# A nanobody against a PqqD family protein, substitution by substitution

A lysine stood out from a helix of the target, a PqqD family protein from Oscillospiraceae, offering both a positive charge and a long, greasy stem. Nearby lay acidic residues, a strand and a loop bearing a phenylalanine.

Target: MKLNPDFLTHTMDGAALVVPTSDAPFHGLVQGNKTVGVILECLEHDTTEQEIVDTLCERYEGDRAEMAQDVADVIAKLRGIGAIDD

Starting nanobody: QVQLVESGGGLVQAGGSLRLSCAASGATSSLVEVTWFRQAPGKEREFVAAVVLRVGITTYLPSVKGRFTISRDNAKNTVYLQMSSLKPEDTAVYYCGGNENVSIVGYGDQDYWGQGTQVTVSS

Backbone model:
Amino acid sequence: MKLNPDFLTHTMDGAALVVPTSDAPFHGLVQGNKTVGVILECLEHDTTEQEIVDTLCERYEGDRAEMAQDVADVIAKLRGIGAIDD
Amino acid sequence: QVQLVESGGGLVQAGGSLRLSCAASGATSSLVEVTWFRQAPGKEREFVAAVVLRVGITTYLPSVKGRFTISRDNAKNTVYLQMSSLKPEDTAVYYCGGNENVSIVGYGDQDYWGQGTQVTVSS
């Protein structure tokens, strides 16, 4: 899975933005925190949920099961707005 | 089940601000996402903003970007919609909806609905 190229991402100052292009199926703004930003970086290329969780575990302290749930919730939201290409 | 109750609506002048609250009670651990909608007289209900409760990811209708902020207080089981720079066209009944799964874009049906709170913006 990877980010749909009809959406652009920006990260700054502990925030993440997902901005649709005119071709995107959803035209609203998506905002998230620093963790969401790391997930979006992983989605710039084909990846898996497992690889994304591994990346978060390398960068942050915390419970792997909680990080996996956070990744799952973010992926589900991005799929819901049409921002994920499989 | 889950009950949702909106509050904080009222009459405000253009350029003013209001904060709406959506208080959840009951089996609130089942909620995954809370979404604000609004419905003006004679119009269809429209999506305004949503928050995924666990991770805090938010989405906004383009016309409210930069003016409205959705936030959550998970300890109080409450979601807020802070509205600023209000315009007469923001006049509507505002509803909160709750889902046990993350919603699909354009999906208006919610597992739970509040009763609505009126917001009126005068010129």

All structures and outcomes here came from computation, and real binding may differ. Numbering is sequential along each chain, with no antibody scheme.

That lysine, Lys77, began in a salt bridge with the nanobody's Glu33. CDR2 reached from the helix to the strand, while CDR3 lay near the helix's end. Each step altered the incumbent, the best nanobody so far, and was compared with it.

## Step 1: Positions 33, 58 and 103

Glu33Leu + Thr58Ser + Ser103Ala was predicted to diminish binding. No reliable pose emerged. Leucine could not replace the CDR1 glutamate's salt bridge to target Lys77, a plausible cost, though the other substitutions may have contributed.

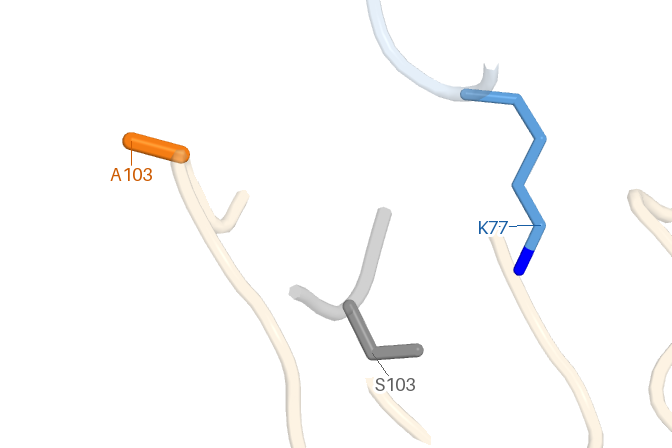
Ser103Ala near target Lys77, overlaid on the earlier pose, with the old side chain gray, the new one orange and the target blue. Throughout, dashed lines are the polar contacts of just the one model drawn; a bond that most other predictions lack is treated as absent in the text.

## Step 2: Positions 54, 55 and 105

Arg54His + Val55Asn + Val105Tyr also diminished predicted binding. Its placement was uncertain. Arg54 had formed a salt bridge with target Asp70, which a shorter, mostly neutral histidine would struggle to keep. Both valines had made nonpolar contacts, Val105 with target Phe26 and Ile81.

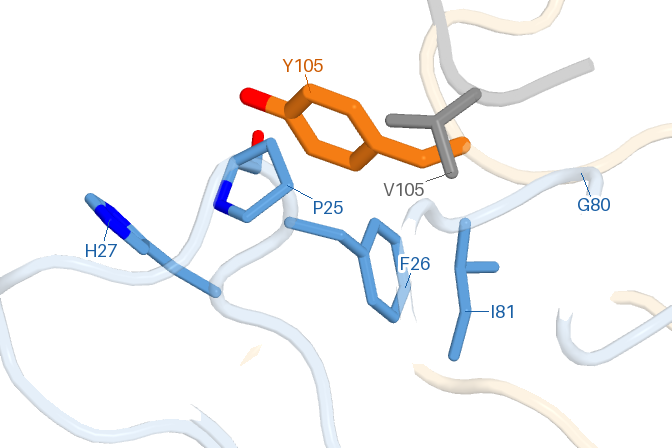
Val105Tyr overlaid on the earlier pose, near target Phe26, Gly80 and Ile81.

## Step 3: Positions 55, 103 and 104

With Val55Ser + Ser103Ala + Ile104Phe, expected binding fell. The model found no convincing arrangement. The two CDR3 residues had only grazed the target, whereas Val55 had rested against its Asp70, Asp73 and Val74, so a small, polar serine may have left a gap.

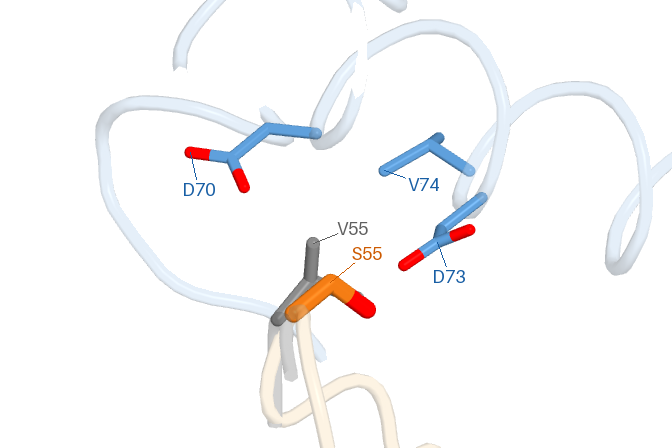
Val55Ser overlaid on the earlier pose, beside target Asp70, Asp73 and Val74.

## Step 4: Positions 54, 55 and 102

Arg54Gln + Val55His + Val102Gln was predicted to diminish binding. The pose was unresolved. Together they removed the charge facing target Asp70 and put polar groups where valines had met the helix, including at Ala76 and Lys77.

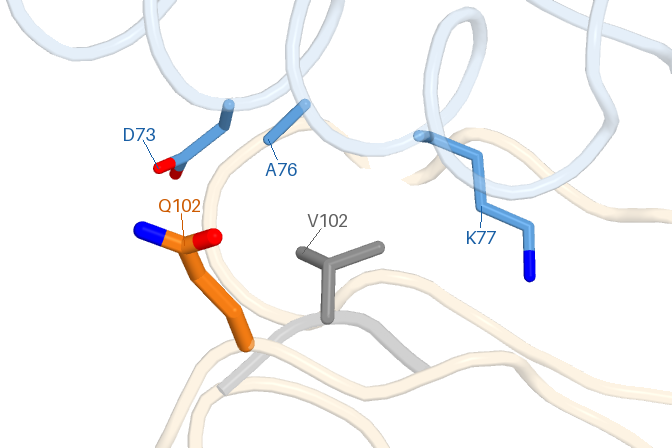
Val102Gln overlaid on the earlier pose, beside target Asp73, Ala76 and Lys77.

## Step 5: Position 52

Val52Lys alone diminished modelled binding. No dependable complex resulted. This CDR2 valine had leaned on target Lys77, so the new lysine probably brought like charges together.

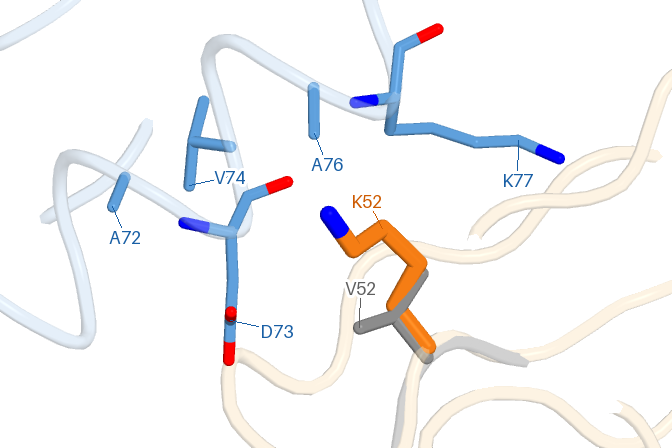
Val52Lys overlaid on the earlier pose, near target Asp73 and Lys77.

## Step 6: Position 102

Val102Ile was predicted to boost binding, and became the incumbent. Like valine, isoleucine lay against target Ala76 and Lys77, and its extra carbon presumably covered the alanine and the lysine's stem better. Elsewhere, the nanobody's Tyr107 gained a hydrogen bond to Lys77, and Thr59 reached target Gly28.

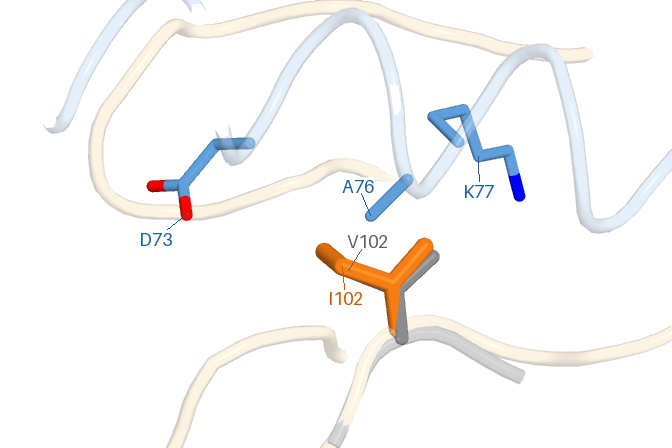
Val102Ile beside target Asp73, Ala76 and Lys77.

## Step 7: Positions 52, 55 and 59

Predicted binding dropped sharply with Val52Asn + Val55Lys + Thr59Phe. The nanobody could not be placed reliably. Both valines facing the helix became polar, and a bulky ring may have crowded the spot where Thr59 had met target Phe26, Gly28 and Val30.

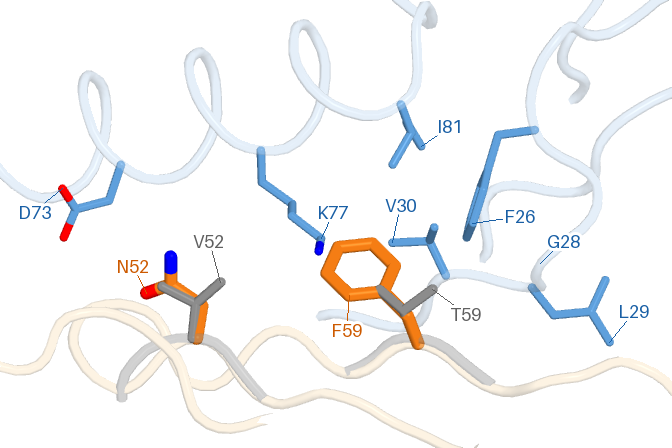
Thr59Phe and Val52Asn overlaid on the earlier pose, near target Phe26, Val30 and Lys77.

## Step 8: Positions 33, 54 and 102

Glu33Asp + Arg54Ser + Ile102Pro greatly diminished expected binding. The pose was again uncertain. Both salt bridges were at risk, since aspartate had less reach toward target Lys77 and serine offered Asp70 no charge. Proline also replaced the isoleucine covering target Ala76.

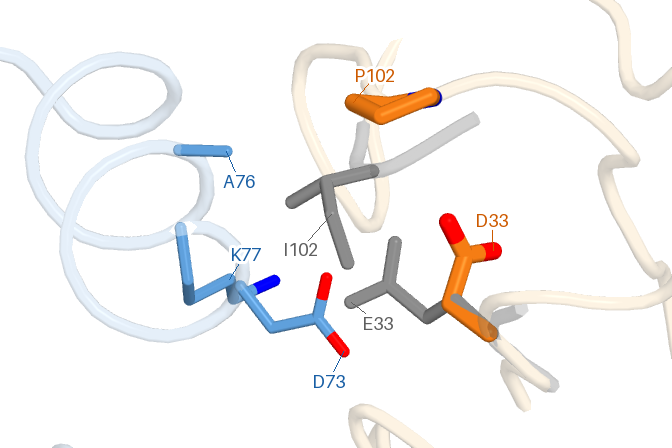
Ile102Pro and Glu33Asp overlaid on the earlier pose, near target Ala76 and Lys77.

## Step 9: Position 59

Thr59Ser was predicted to diminish binding. Serine still touched target Val30 but lost Phe26 and Gly28. It kept the hydroxyl, so threonine's methyl group seemed to matter for the fit against this loop.

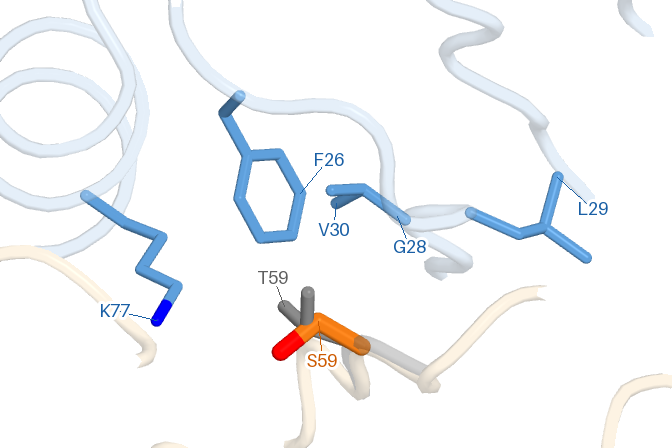
Thr59Ser beside target Phe26, Gly28 and Val30.

## Step 10: Positions 52, 54 and 56

For Val52Thr + Arg54His + Gly56Gln, the model predicted greatly diminished binding. It gave no trustworthy pose. The arginine paired with target Asp70 was gone, and a hydroxyl replaced a methyl beside Lys77. Gly56 had only brushed target Gln31, but its flexibility may have helped CDR2 turn.

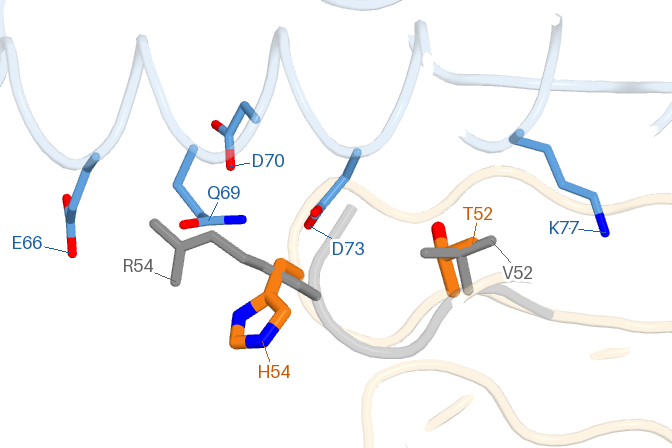
Arg54His and Val52Thr near target Glu66, Asp70 and Lys77.

## Step 11: Positions 50, 57 and 105

Ala50Ser + Ile57Met + Val105Ile boosted predicted binding, and all three were carried forward. Ser50 hydrogen-bonded to target Lys77, which alanine had scarcely reached. Flexible Met57 kept contact with target Val74 and Lys77 while trading Val36 for Val30 and Leu78, a hydrophobic patch between strand and helix.

Ile105 retained the backbone hydrogen bond to target Gly80 but lost Ile81, and contact with target Asp73 passed from Val55 to Val52. No single substitution could be credited.

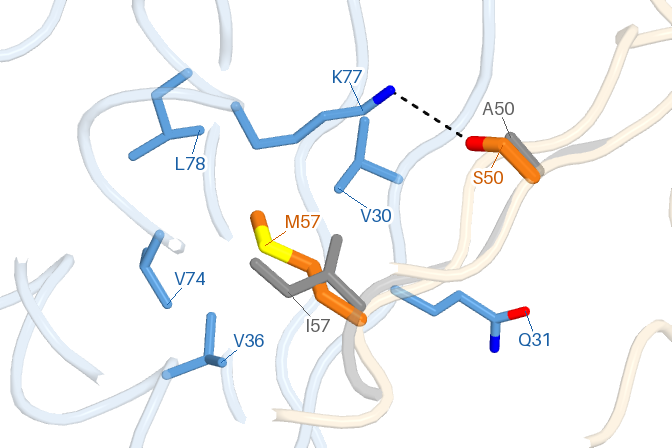
Ile57Met and Ala50Ser among target Val30, Val74, Lys77 and Leu78.

## Step 12: Position 104

Ile104Leu left predicted binding essentially unchanged, and the incumbent stayed. Either side chain only skimmed target Gly80, as expected at the interface's edge. Val52 lost its contact with target Asp73 at no evident cost.

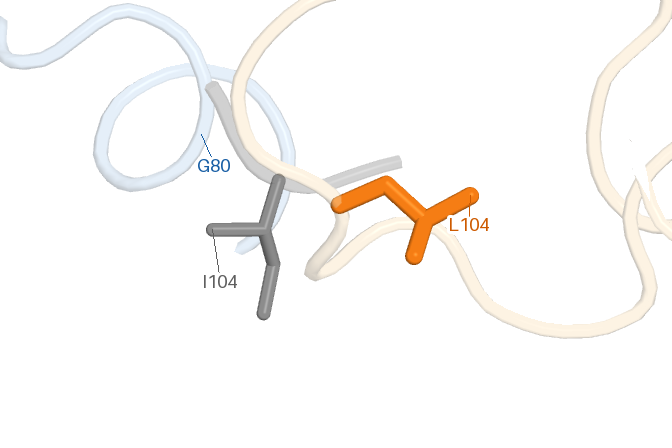
Ile104Leu beside target Gly80.

## Step 13: Positions 58, 59 and 105

Thr58Pro + Thr59Ser + Ile105Val was predicted to diminish binding severely. No pose was convincing. Proline constrained a backbone that had hydrogen-bonded to target Gln31, and serine removed the methyl that seemed useful in step 9, but their shares of the loss were unclear.

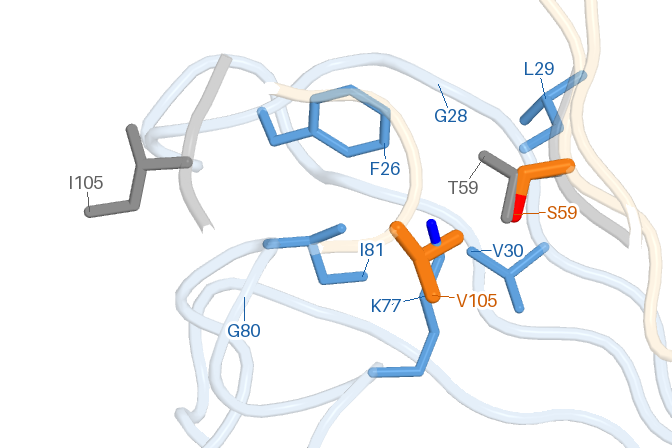
Ile105Val and Thr59Ser overlaid on the earlier pose, near target Phe26, Val30 and Gly80.

## Step 14: Positions 50, 55 and 58

Modelled binding fell steeply with Ser50Phe + Val55Leu + Thr58Lys. The complex was poorly defined. Phenylalanine could not keep serine's hydrogen bond to target Lys77 and may have crowded it. The other substitutions enlarged side chains near target Asp70 and Gln31.

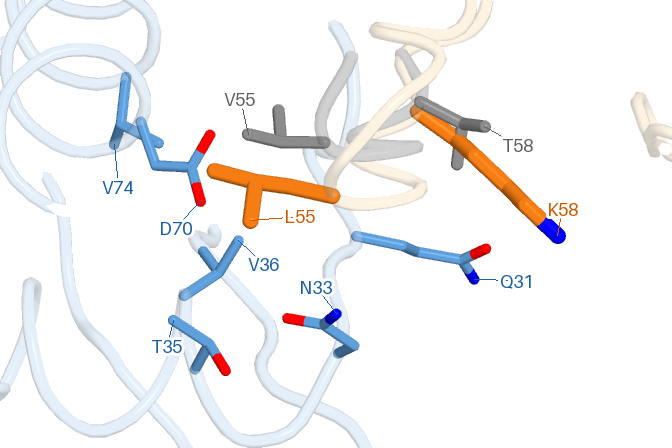
Val55Leu and Thr58Lys near target Gln31, Asp70 and Val74.

## Step 15: Position 58

On its own, Thr58Pro greatly diminished predicted binding. Without a reliable pose, the fate of the backbone hydrogen bond to target Gln31 was unknown. Proline restricts backbone geometry, which this version of CDR2 perhaps could not accommodate.

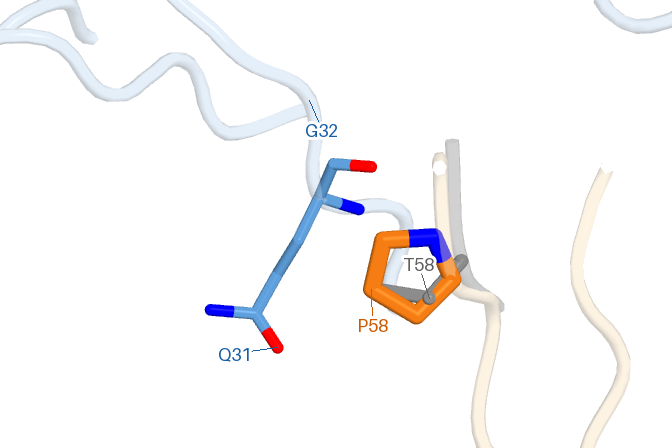
Thr58Pro overlaid on the earlier pose, beside target Gln31 and Gly32.

## Step 16: Positions 55, 58 and 107

Val55Ile + Thr58Pro + Tyr107Pro was predicted to boost binding, and became the incumbent. Pro58 kept the backbone hydrogen bond to target Gln31, necessarily through its carbonyl, and also nestled against that residue. Ile55 touched target Asp70 but no longer Val74. Pro107 gave up tyrosine's contacts with target Phe26 and Lys77, and Val52 drew back from the helix.

Meanwhile Arg54 added a salt bridge to target Asp73 and shifted its hydrogen bond from the backbone of Glu66 to that of Gln69, which may have offset those losses. Proline's effect at 58 apparently depended on the accompanying substitutions, though the contacts did not show why.

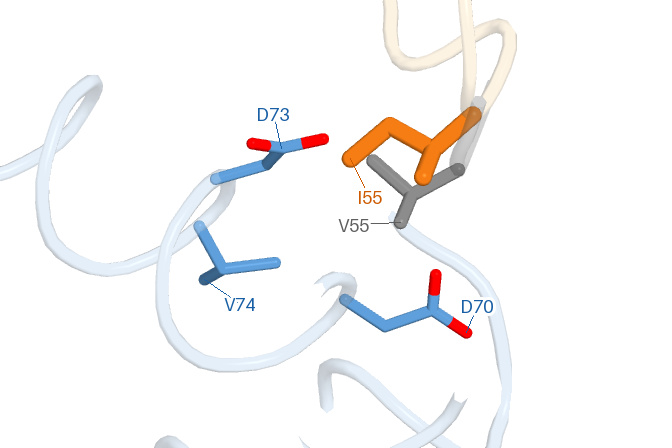
Val55Ile beside target Asp70, Asp73 and Val74.

## Step 17: Positions 52, 54 and 58

Val52Ala + Arg54Ser + Pro58Ile sharply diminished expected binding. Its placement was doubtful. Val52 had by then been marginal, so likelier causes were the loss of Arg54's salt bridges to target Asp70 and Asp73, or of proline's fit against Gln31.

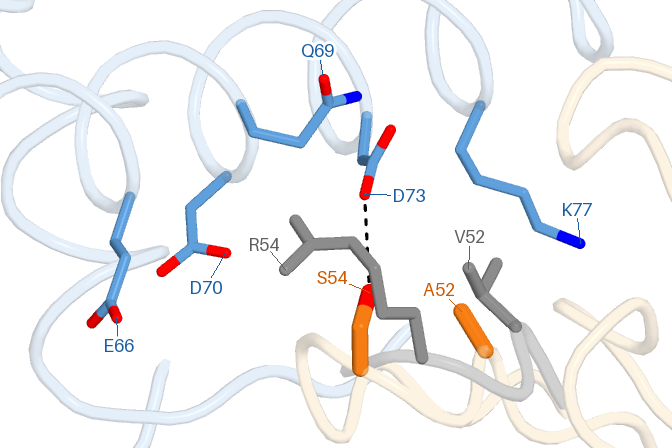
Arg54Ser and Val52Ala near target Asp70, Asp73 and Lys77.

## The final design

The best design came from step 16 and carried Ala50Ser + Val55Ile + Ile57Met + Thr58Pro + Val102Ile + Val105Ile + Tyr107Pro. Its interface was modelled with confidence, and its predicted binding far exceeded the starting nanobody's.

Final nanobody: QVQLVESGGGLVQAGGSLRLSCAASGATSSLVEVTWFRQAPGKEREFVASVVLRIGMPTYLPSVKGRFTISRDNAKNTVYLQMSSLKPEDTAVYYCGGNENISIIGPGDQDYWGQGTQVTVSS

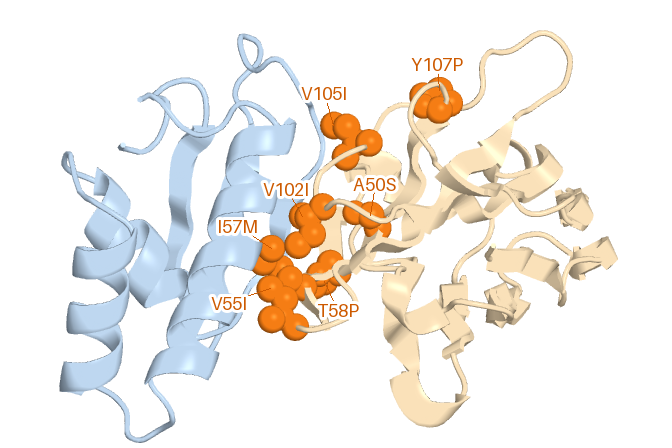
The final complex, with the target pale blue, the nanobody pale orange and side chains that differ from the start as orange spheres.

## What this target wants

The predictions favored surrounding target Lys77 with partners for both its parts: Glu33 and Ser50 for the charged tip, and hydrophobic Met57 and Ile102 for the stem and nearby helix. Target Asp70 and Asp73 suited a long, positive side chain at 54, with a branched hydrophobic residue at 55. Every variant lacking Arg54 fared worse, though each carried other substitutions too.

Along the target's strand, the favored design made backbone hydrogen bonds from position 58 to Gln31 and from Tyr60 to Leu29. Thr59, Phe47 and Ile105 gathered around target Phe26.

The predictions argued against lysine at 52, serine at 59, and proline at 58 without its accompanying substitutions. Less directly, they discouraged polar residues at 55 and 102, and giving up the salt bridges from 33 and 54.